User: How does a nanobody hold on to a surface where greasy side chains and tyrosines lie among acidic groups that prefer water? The target is a DUF4352 domain-containing protein from Amycolatopsis.

Target: MARQSVDTQQVTLTGTDAGGTSPTAEGDIVDTGGTVFLLVSNTGASPATVTVQSQATYYGLDVEDLAVSVPAGATRAIGPLITEPFGFPASDANYKRAFVDYTGTVADLKRSVLSLT

Starting nanobody: QVQLQESGGGLVQAGGSLRLSCAASGTTLSRYLTGWYRQAPGKERELVAGILWFGSRFYADSVKGRFTISRDNAKNTVYLQMNSLKPEDTAVYYCAVQPNPGDDHGGPPLYWGQGTQVTVSS

Structure prediction before any mutation:
């Protein structure tokens, strides 16, 4: 099973259904941008980790992936998913998109990708 | 006026630990990339760790797994926790404030601290 490309939903004045869907163990491909964020809820009994892969090298050094804990019963908004450290370069088929990985019980997670514009 | 004050250096036996602090005044560290550099006698100053404005971190290969950079925004202070120290880690350690890489992929440091000596005896 391959990574899932997750559409970015716009946040609107009439409200956006941000309930989300469960990711898979293969993870996601998501848009990046200064107004883009990931919303993750965990209805399970154990914490989960959301990892946004970094594609950046600064001063010859690789930037760590962003790892965020989502405790049992919690919801986390993670962002902005800025293109520079997280998005793939123009030489990649995934240009300006990021890889997101999930560990823990993925069936207990729901996620949405949202943008304010 | 921006000032960066390092502290926490000293003499330690190999295998020991030290925690360096860099307290800032005149600027807000969470607006910038903050880095720890070191300079051993006769060597060029090298970047060993950095923390970006949104909290992501990077490390030189020579210190990965042993050093941890962190930031306390309420105290406007950046730390370098140095574990499993080796004689090769002996150097003057400097903190530096640098432009965020998102604008220009970074840039040279804007401000430097005075440095704190770390000496690791074998």
């Amino acid at each position: 099973m391959a990574r899932q490309s997750v559409d970015t939903q716009q946040v609107t004045l009439t409200g956006t259904d941000a309930g989300g869907t469960s990711p898979t163990a293969e993870g996601d491909i998501v848009d990046t941008g200064g107004t883009v964020f990931l919303l993750v809820s965990n209805t399970g009994a154990s914490p989960a980790t959301v990892t946004v892969q970094s594609q950046a090298t600064y001063y010859g050094l690789d930037v760590e992936d962003l790892a965020v804990s989502v405790p049992a019963g919690a919801t986390r908004a993670i962002g902005p998913l800025i293109t520079e450290p997280f998005g793939f370069p123009a030489s990649d088929a995934n240009y300006k998109r990021a890889f997101v990985d999930y560990t823990g019980t993925v069936a207990d997670l729901k996620r949405s990708v949202l943008s304010l514009t | 006026q921006v000032q960066l004050q390092e502290s926490g250096g000293g003499l330690v036996q190999a295998g020991g630990s030290l925690r360096l602090s860099c307290a800032a005044s005149g600027t807000t560290l969470s607006r910038y990339l903050t880095g720890w550099y070191r300079q051993a006698p006769g060597k060029e100053r090298e970047l060993v760790a950095g923390i970006l404005w949104f909290g992501s971190r990077f490390y030189a290969d020579s210190v990965k797994g042993r050093f941890t950079i962190s930031r306390d925004n309420a105290k406007n202070t950046v730390y370098l926790q140095m574990n499993s120290l080796k004689p090769e880690d002996t150097a003057v350690y400097y903190c530096a404030v640098q432009p965020n890489p998102g604008d220009d992929h970074g840039g040279p440091p804007l401000y430097w601290g005075q440095g704190t000596q770390v000496t690791v005896s074998s």

Reply: It has to cover the nonpolar parts while leaving polar groups with partners or solvent. At the start, the binder's CDR2 lies across target Y58, L61, V63, I82, P85 and F86, and its R57 pairs with target E64 through a backbone hydrogen bond and a salt bridge. CDR3 and framework L47 meet target Y59. Numbering runs sequentially along each chain, not by an antibody scheme. All structures and effects here are computed, not measured.

User: Binder Y59, in CDR2, only grazes target L61 and E64. If the starting design acquires Y59F, which way does binding move?

Reply: Probably nowhere; the prediction stays flat. Phenylalanine grazes the same pair, suggesting that the hydroxyl contributes little. The starting design remains the running best.

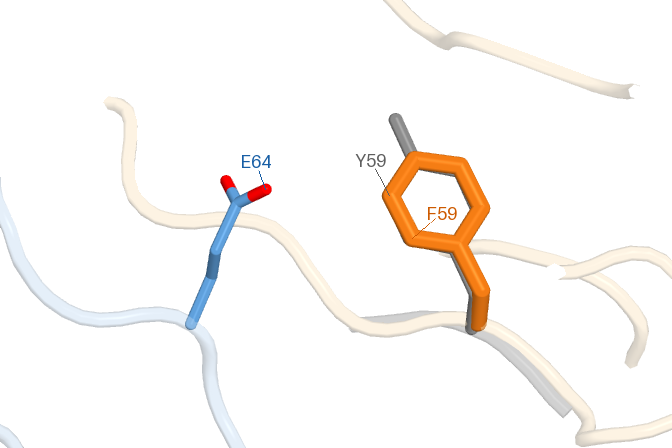
Binder Y59F near target E64, with the old side chain gray, the new one orange and the target's residues blue. Only one of the repeated predictions is pictured each time, with dashes for its possible hydrogen bonds; the text counts only contacts that most of the models share.

User: Binder F54, in CDR2, rests against target I82, P85 and F86. Does F54Y give better affinity?

Reply: Yes, predicted affinity improves, and the mutation is kept. Tyrosine lies against target P85 and F86, no longer I82, while binder R57 gains a backbone hydrogen bond to target E64. A ring with a polar tip may suit this partly acidic target loop.

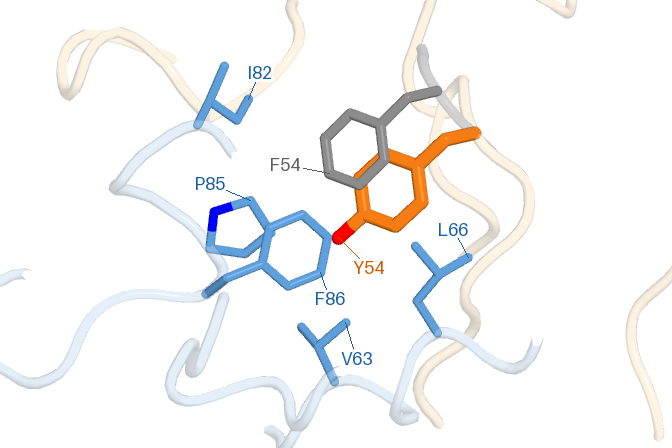
Binder F54Y with target V63, L66, I82, P85 and F86.

User: Binder S56, also in CDR2, touches target E64 and hydrogen-bonds to its backbone. Tell me plainly whether S56L helps or harms.

Reply: It helps in the model and is carried forward. Leucine gives up the hydrogen bond but reaches target V63, L66 and F86 as well as E64. Covering that hydrophobic cluster probably outweighs the losses, which include contacts from binder Y54 to target F86 and from binder F58 to target Y59.

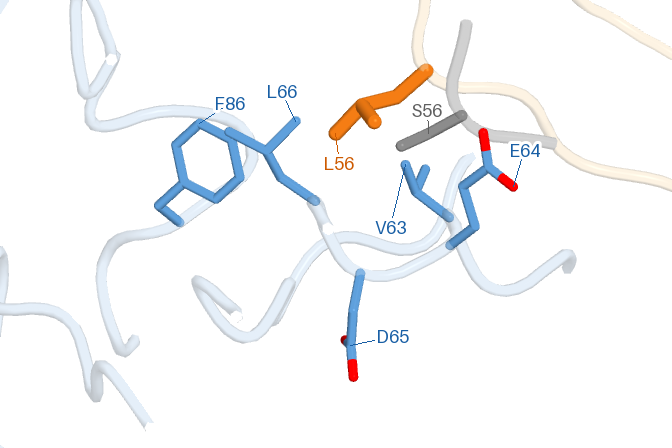
Binder S56L with target V63, E64, L66 and F86.

User: Binder Y59 skims target L61. In CDR3, binder Q98 hydrogen-bonds to target Y59, and binder G106 has no lasting contact. Could Y59L, Q98E and G106E together cost some grip?

Reply: No, the predicted grip tightens, and all three join the running best. Binder E98 now hydrogen-bonds to target Y58, binder L59 still skims target L61, and binder E106 finds no partner. A carboxylate is a good acceptor for a tyrosine hydroxyl, but this variant cannot assign credit to any one mutation.

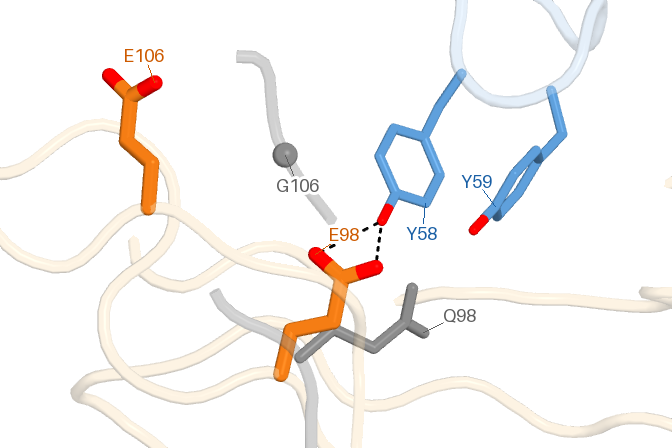
Binder Q98E and G106E with target Y58 and Y59.

User: Binder F58, in CDR2, sits against target Y58, L61 and V63. In short, what is the expected effect of F58S?

Reply: It is expected to diminish binding, so phenylalanine stays. Serine keeps target L61 and hydrogen-bonds to the backbone of target D62, but loses the other two contacts. A hydrogen bond from binder Y54 to target E84 also goes. A hydroxyl may be a poor match for this largely nonpolar stretch of strand.

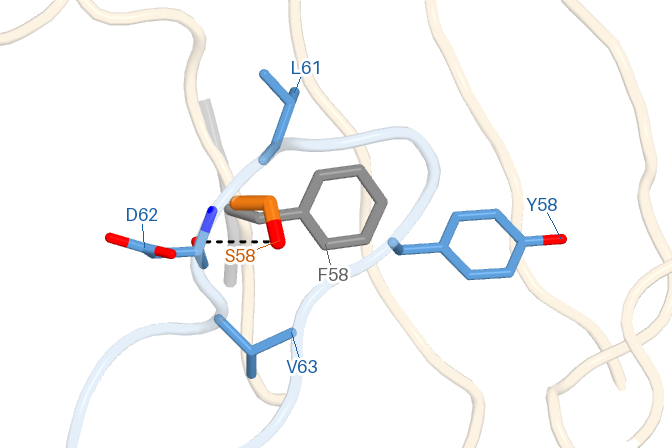
Binder F58S with target Y58, L61, D62 and V63.

User: Binder L56 nestles among target V63, E64, L66 and F86. Which direction does affinity move with L56N?

Reply: Sharply downward in the prediction, and leucine is retained. The model cannot place this variant on the target reliably, so its contacts are unknown. Asparagine is close to leucine in size, which suggests that the trouble is a polar amide facing a hydrophobic cluster.

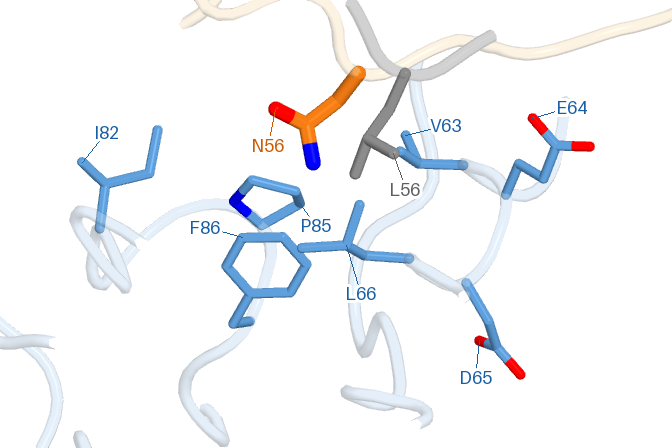
Binder L56N amid target residues including V63, E64, L66 and F86.

User: Suppose the running best acquires F58Y, adding a hydroxyl to the ring that meets target Y58, L61 and V63. Where does binding go?

Reply: Downward, the model predicts, so the variant is dropped. Tyrosine keeps the same partners, and binder E98 gains contact with target Y59, so the contacts do not explain the decline. The cost of taking a hydroxyl out of water is one possibility.

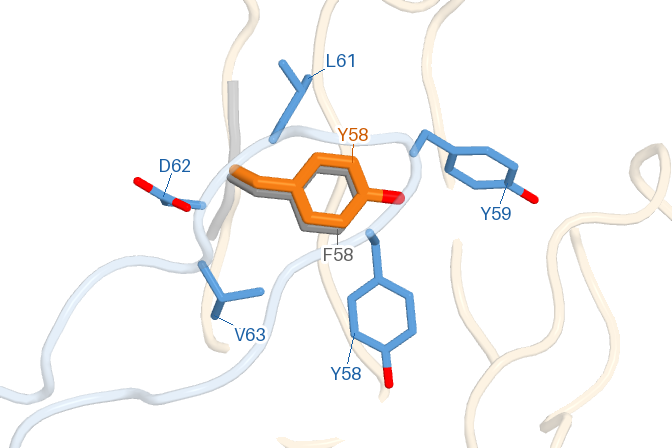
Binder F58Y with target Y58, Y59, L61 and V63.

User: Binder Y54 currently leans on target I82 and P85 and hydrogen-bonds to target E84. Does Y54K give better affinity than the running best has?

Reply: No, predicted affinity is far poorer, and tyrosine stays. Lysine merely brushes target I82 and forms no salt bridge with E84, although binder L56 picks up target P85. This loop seems to need a broad ring against it, which an opposite charge cannot replace.

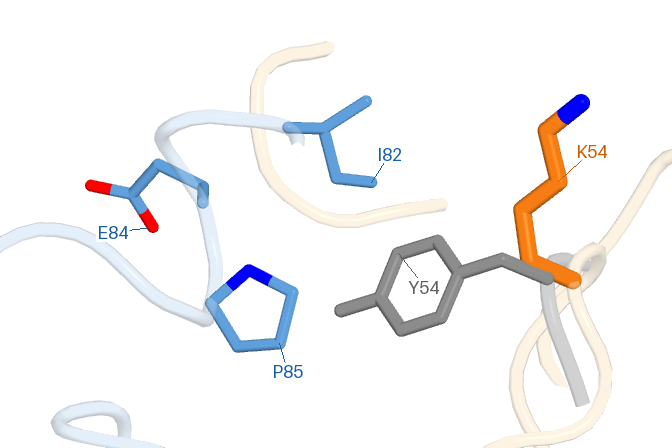
Binder Y54K with target I82, E84 and P85.

User: Binder N100, in CDR3, makes no consistent contact with the target. Does N100G help or harm?

Reply: Neither, really, by the prediction, and the running best is unchanged. Glycine also stays clear of the target, so there is apparently little to lose by removing this side chain.

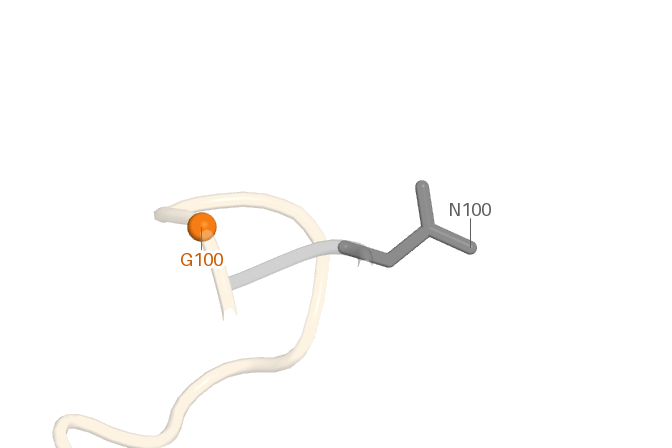
Binder N100G, with the old binder overlaid on the new pose and no target residue near enough to draw.

User: Binder L33, in CDR1, lies against target Y58. Could L33N loosen the grip?

Reply: No, the modelled grip tightens, making this the running best. Asparagine still meets target Y58. Binder L52 gains contact with that ring, binder L56 reaches target P85, and binder Y54 trades its hydrogen bond to target E84 for close packing. A compact polar residue may let its neighbours settle more closely.

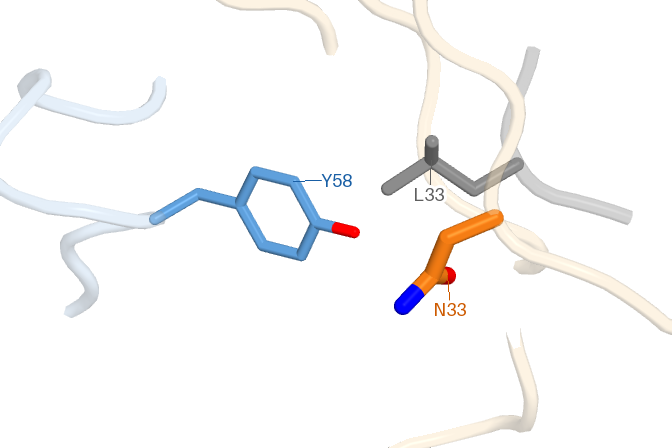
Binder L33N beside target Y58.

User: Binder E98 presses against target Y58 and hydrogen-bonds to it. What effect is expected from going back with E98Q?

Reply: Essentially none is expected, so glutamate remains. Glutamine only skims target Y58 and Y59, and binder L47 loses target Y58, but binder H105 gains a hydrogen bond to target E84. These changes may offset each other, and the charge at binder position 98 appears dispensable here.

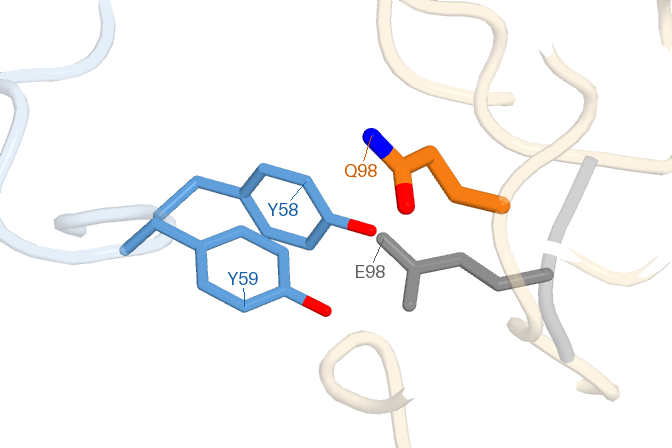
Binder E98Q with target Y58 and Y59.

User: Binder N33 touches target Y58. Which way does affinity move with N33W?

Reply: Downward, as computed, and asparagine stays. Tryptophan reaches both target Y58 and Y59, and binder P101 joins in against target Y58. However, that tyrosine loses its hydrogen bond to binder E98 and its contact with binder L47, while binder L56 leaves target P85. The bulky ring probably disturbs the surrounding fit.

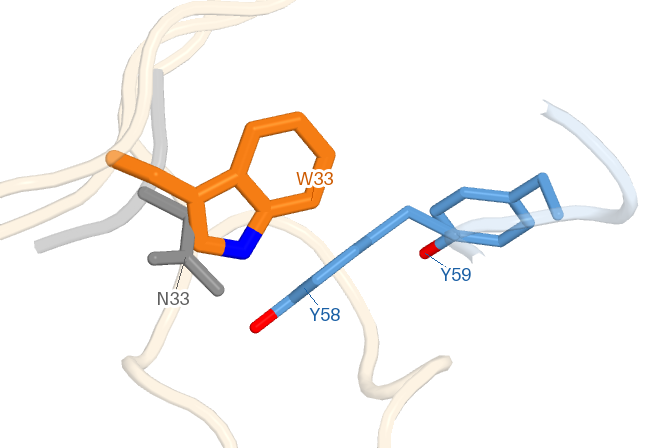
Binder N33W with target Y58 and Y59.

User: Binder P101, in CDR3, makes glancing contact with target E84. If the running best acquires P101A, where does binding move?

Reply: Probably nowhere; predicted binding is level, and proline is kept. Alanine has no persistent target contact, suggesting that neither the light touch nor proline's rigidity matters much.

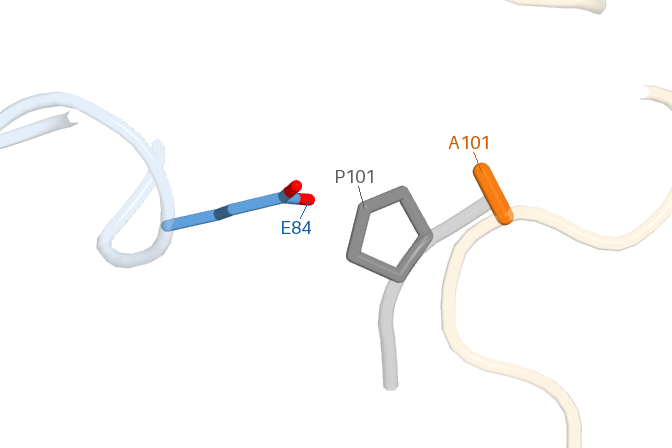
Binder P101A near target E84.

User: Binder N100 still has no regular partner on the target. Does N100Y improve affinity?

Reply: No, computed affinity is about equal, and the mutation is not adopted. Even a large tyrosine fails to engage. As with glycine, the likely reason is that this position lies outside the interface.

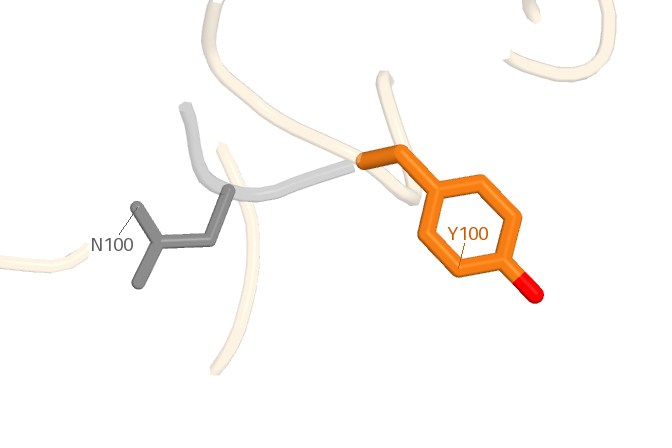
Binder N100Y, with the old binder overlaid on the new pose and no target residue within drawing range.

User: N33Q lengthens the binder amide that rests on target Y58. Plainly, does it help or harm?

Reply: It harms predicted binding, so asparagine remains. Glutamine keeps the contact and adds a hydrogen bond to target Y58, yet binder L56 loses target P85, as it does with tryptophan here. Extra length may shift the binder enough to outweigh the new bond.

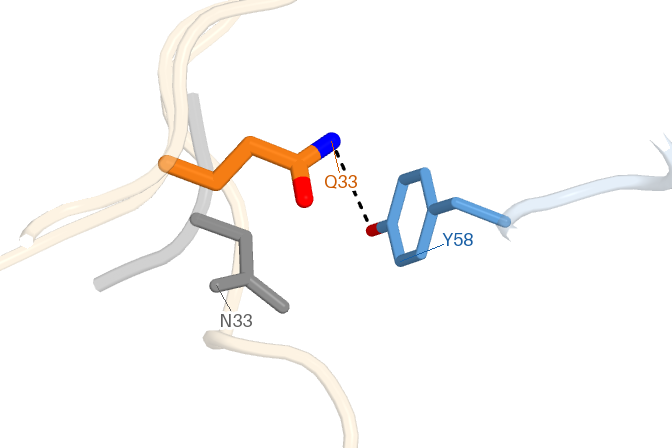
Binder N33Q beside target Y58.

User: Binder F58 now contacts target Y58 and L61. Could F58A cost the binder some of its grip?

Reply: No, the predicted grip tightens, and alanine is carried forward. It sits against target L61 and V63, while binder E98 gains contact with target Y59 and binder L56 loses target P85. A methyl group may allow a closer fit without the polarity of serine or tyrosine, though those variants come before L33N, which limits the comparison.

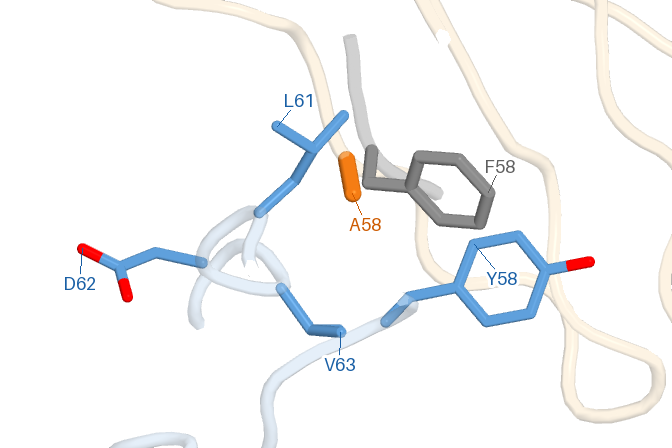
Binder F58A with target Y58, L61, D62 and V63.

User: Binder L56 still spans target V63, E64, L66 and F86. Briefly, what should L56A do to binding?

Reply: It is expected to diminish binding greatly, and leucine stays. Alanine just brushes target V63 and E64 and misses L66 and F86, while binder Y54 loses target E84. Being nonpolar is apparently not enough here; the side chain also needs the length to reach the cluster.

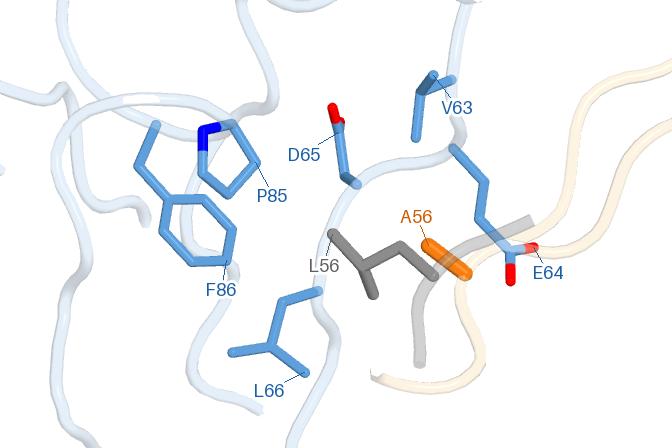
Binder L56A with target V63, E64, L66 and F86.

User: Binder Y54 lies against target E84 and P85, binder E98 touches and hydrogen-bonds to target Y58 and Y59, and binder D103, in CDR3, has no stable contact. Which direction does affinity take with Y54F, E98D and D103Y together?

Reply: Downward in the model, so none is kept. Binder F54 meets target I82 and P85, and binder D98 retains only the hydrogen bond to target Y59. Binder Y103 gains packing and a backbone hydrogen bond with target E84, and binder P109 reaches target Y59. The lost hydroxyl or the shorter acid could outweigh those gains, but their effects cannot be separated.

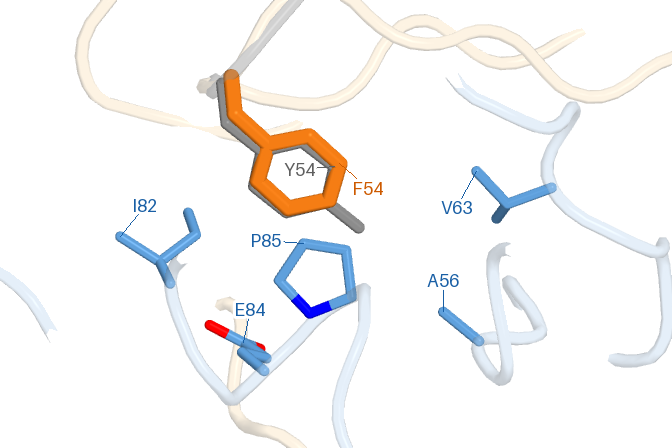
Binder Y54F with target A56, V63, I82, E84 and P85.

User: Binder P108, in CDR3, has no sustained contact with the target. If the running best acquires P108I, which way does binding go?

Reply: Most likely it stays flat, according to the prediction, and proline remains. Isoleucine grazes target Y59, while binder E98 stops packing against target Y58. So light a touch probably adds little.

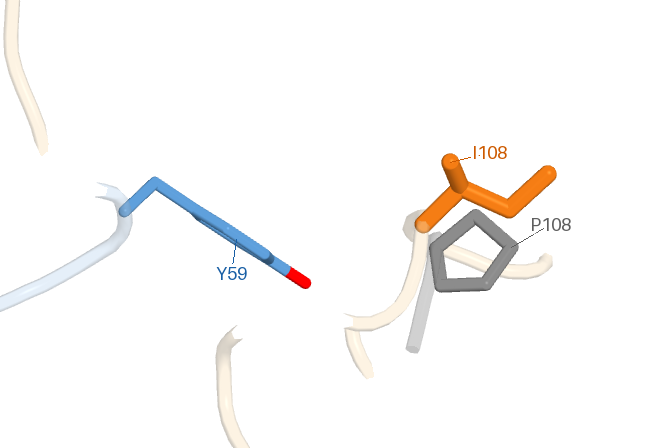
Binder P108I near target Y59.

User: Which design is best overall?

Reply: The one carrying L33N, F54Y, S56L, F58A, Y59L, Q98E and G106E. It is predicted to bind far better than the start, and its interface is modelled with confidence, though real binding is unknown.

Final nanobody: QVQLQESGGGLVQAGGSLRLSCAASGTTLSRYNTGWYRQAPGKERELVAGILWYGLRALADSVKGRFTISRDNAKNTVYLQMNSLKPEDTAVYYCAVEPNPGDDHEGPPLYWGQGTQVTVSS

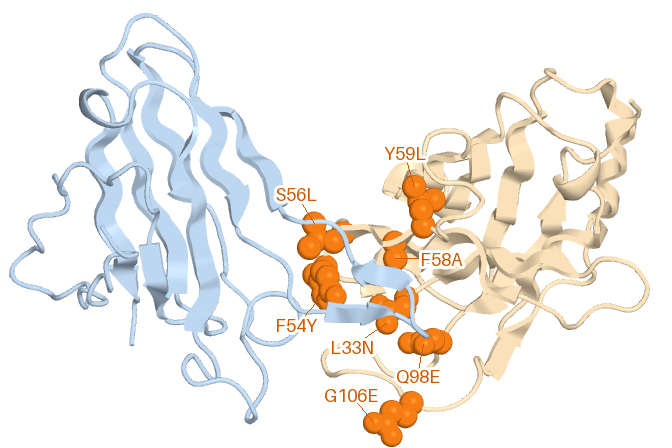
The whole final complex, with the target pale blue, the binder pale orange and side chains that differ from the start as orange spheres.

User: What does this target want from a binder?

Reply: The predictions favor an interface built around CDR2. Binder position 56 needs a hydrophobic side chain with leucine's reach toward target V63, L66 and F86. Binder position 54 prefers an aromatic ring, best as tyrosine, against target E84 and P85, and binder position 58 does best with a small, nonpolar alanine against target L61 and V63. Binder L47, L52, W53 and A60 add packing and binder R57 pairs with target E64, although no variant tests them.

Around target Y58 and Y59, the predictions favor a compact asparagine at binder position 33 and accept either glutamate or glutamine at 98. Binder positions 100, 101 and 108 seem indifferent to the mutations tried.

On the binder, they argue most strongly against a short or polar residue at 56 and lysine at 54, and also against serine or tyrosine at 58 and glutamine or tryptophan at 33. Matching each side chain's size and polarity to its patch appears to matter more than adding a hydrogen bond.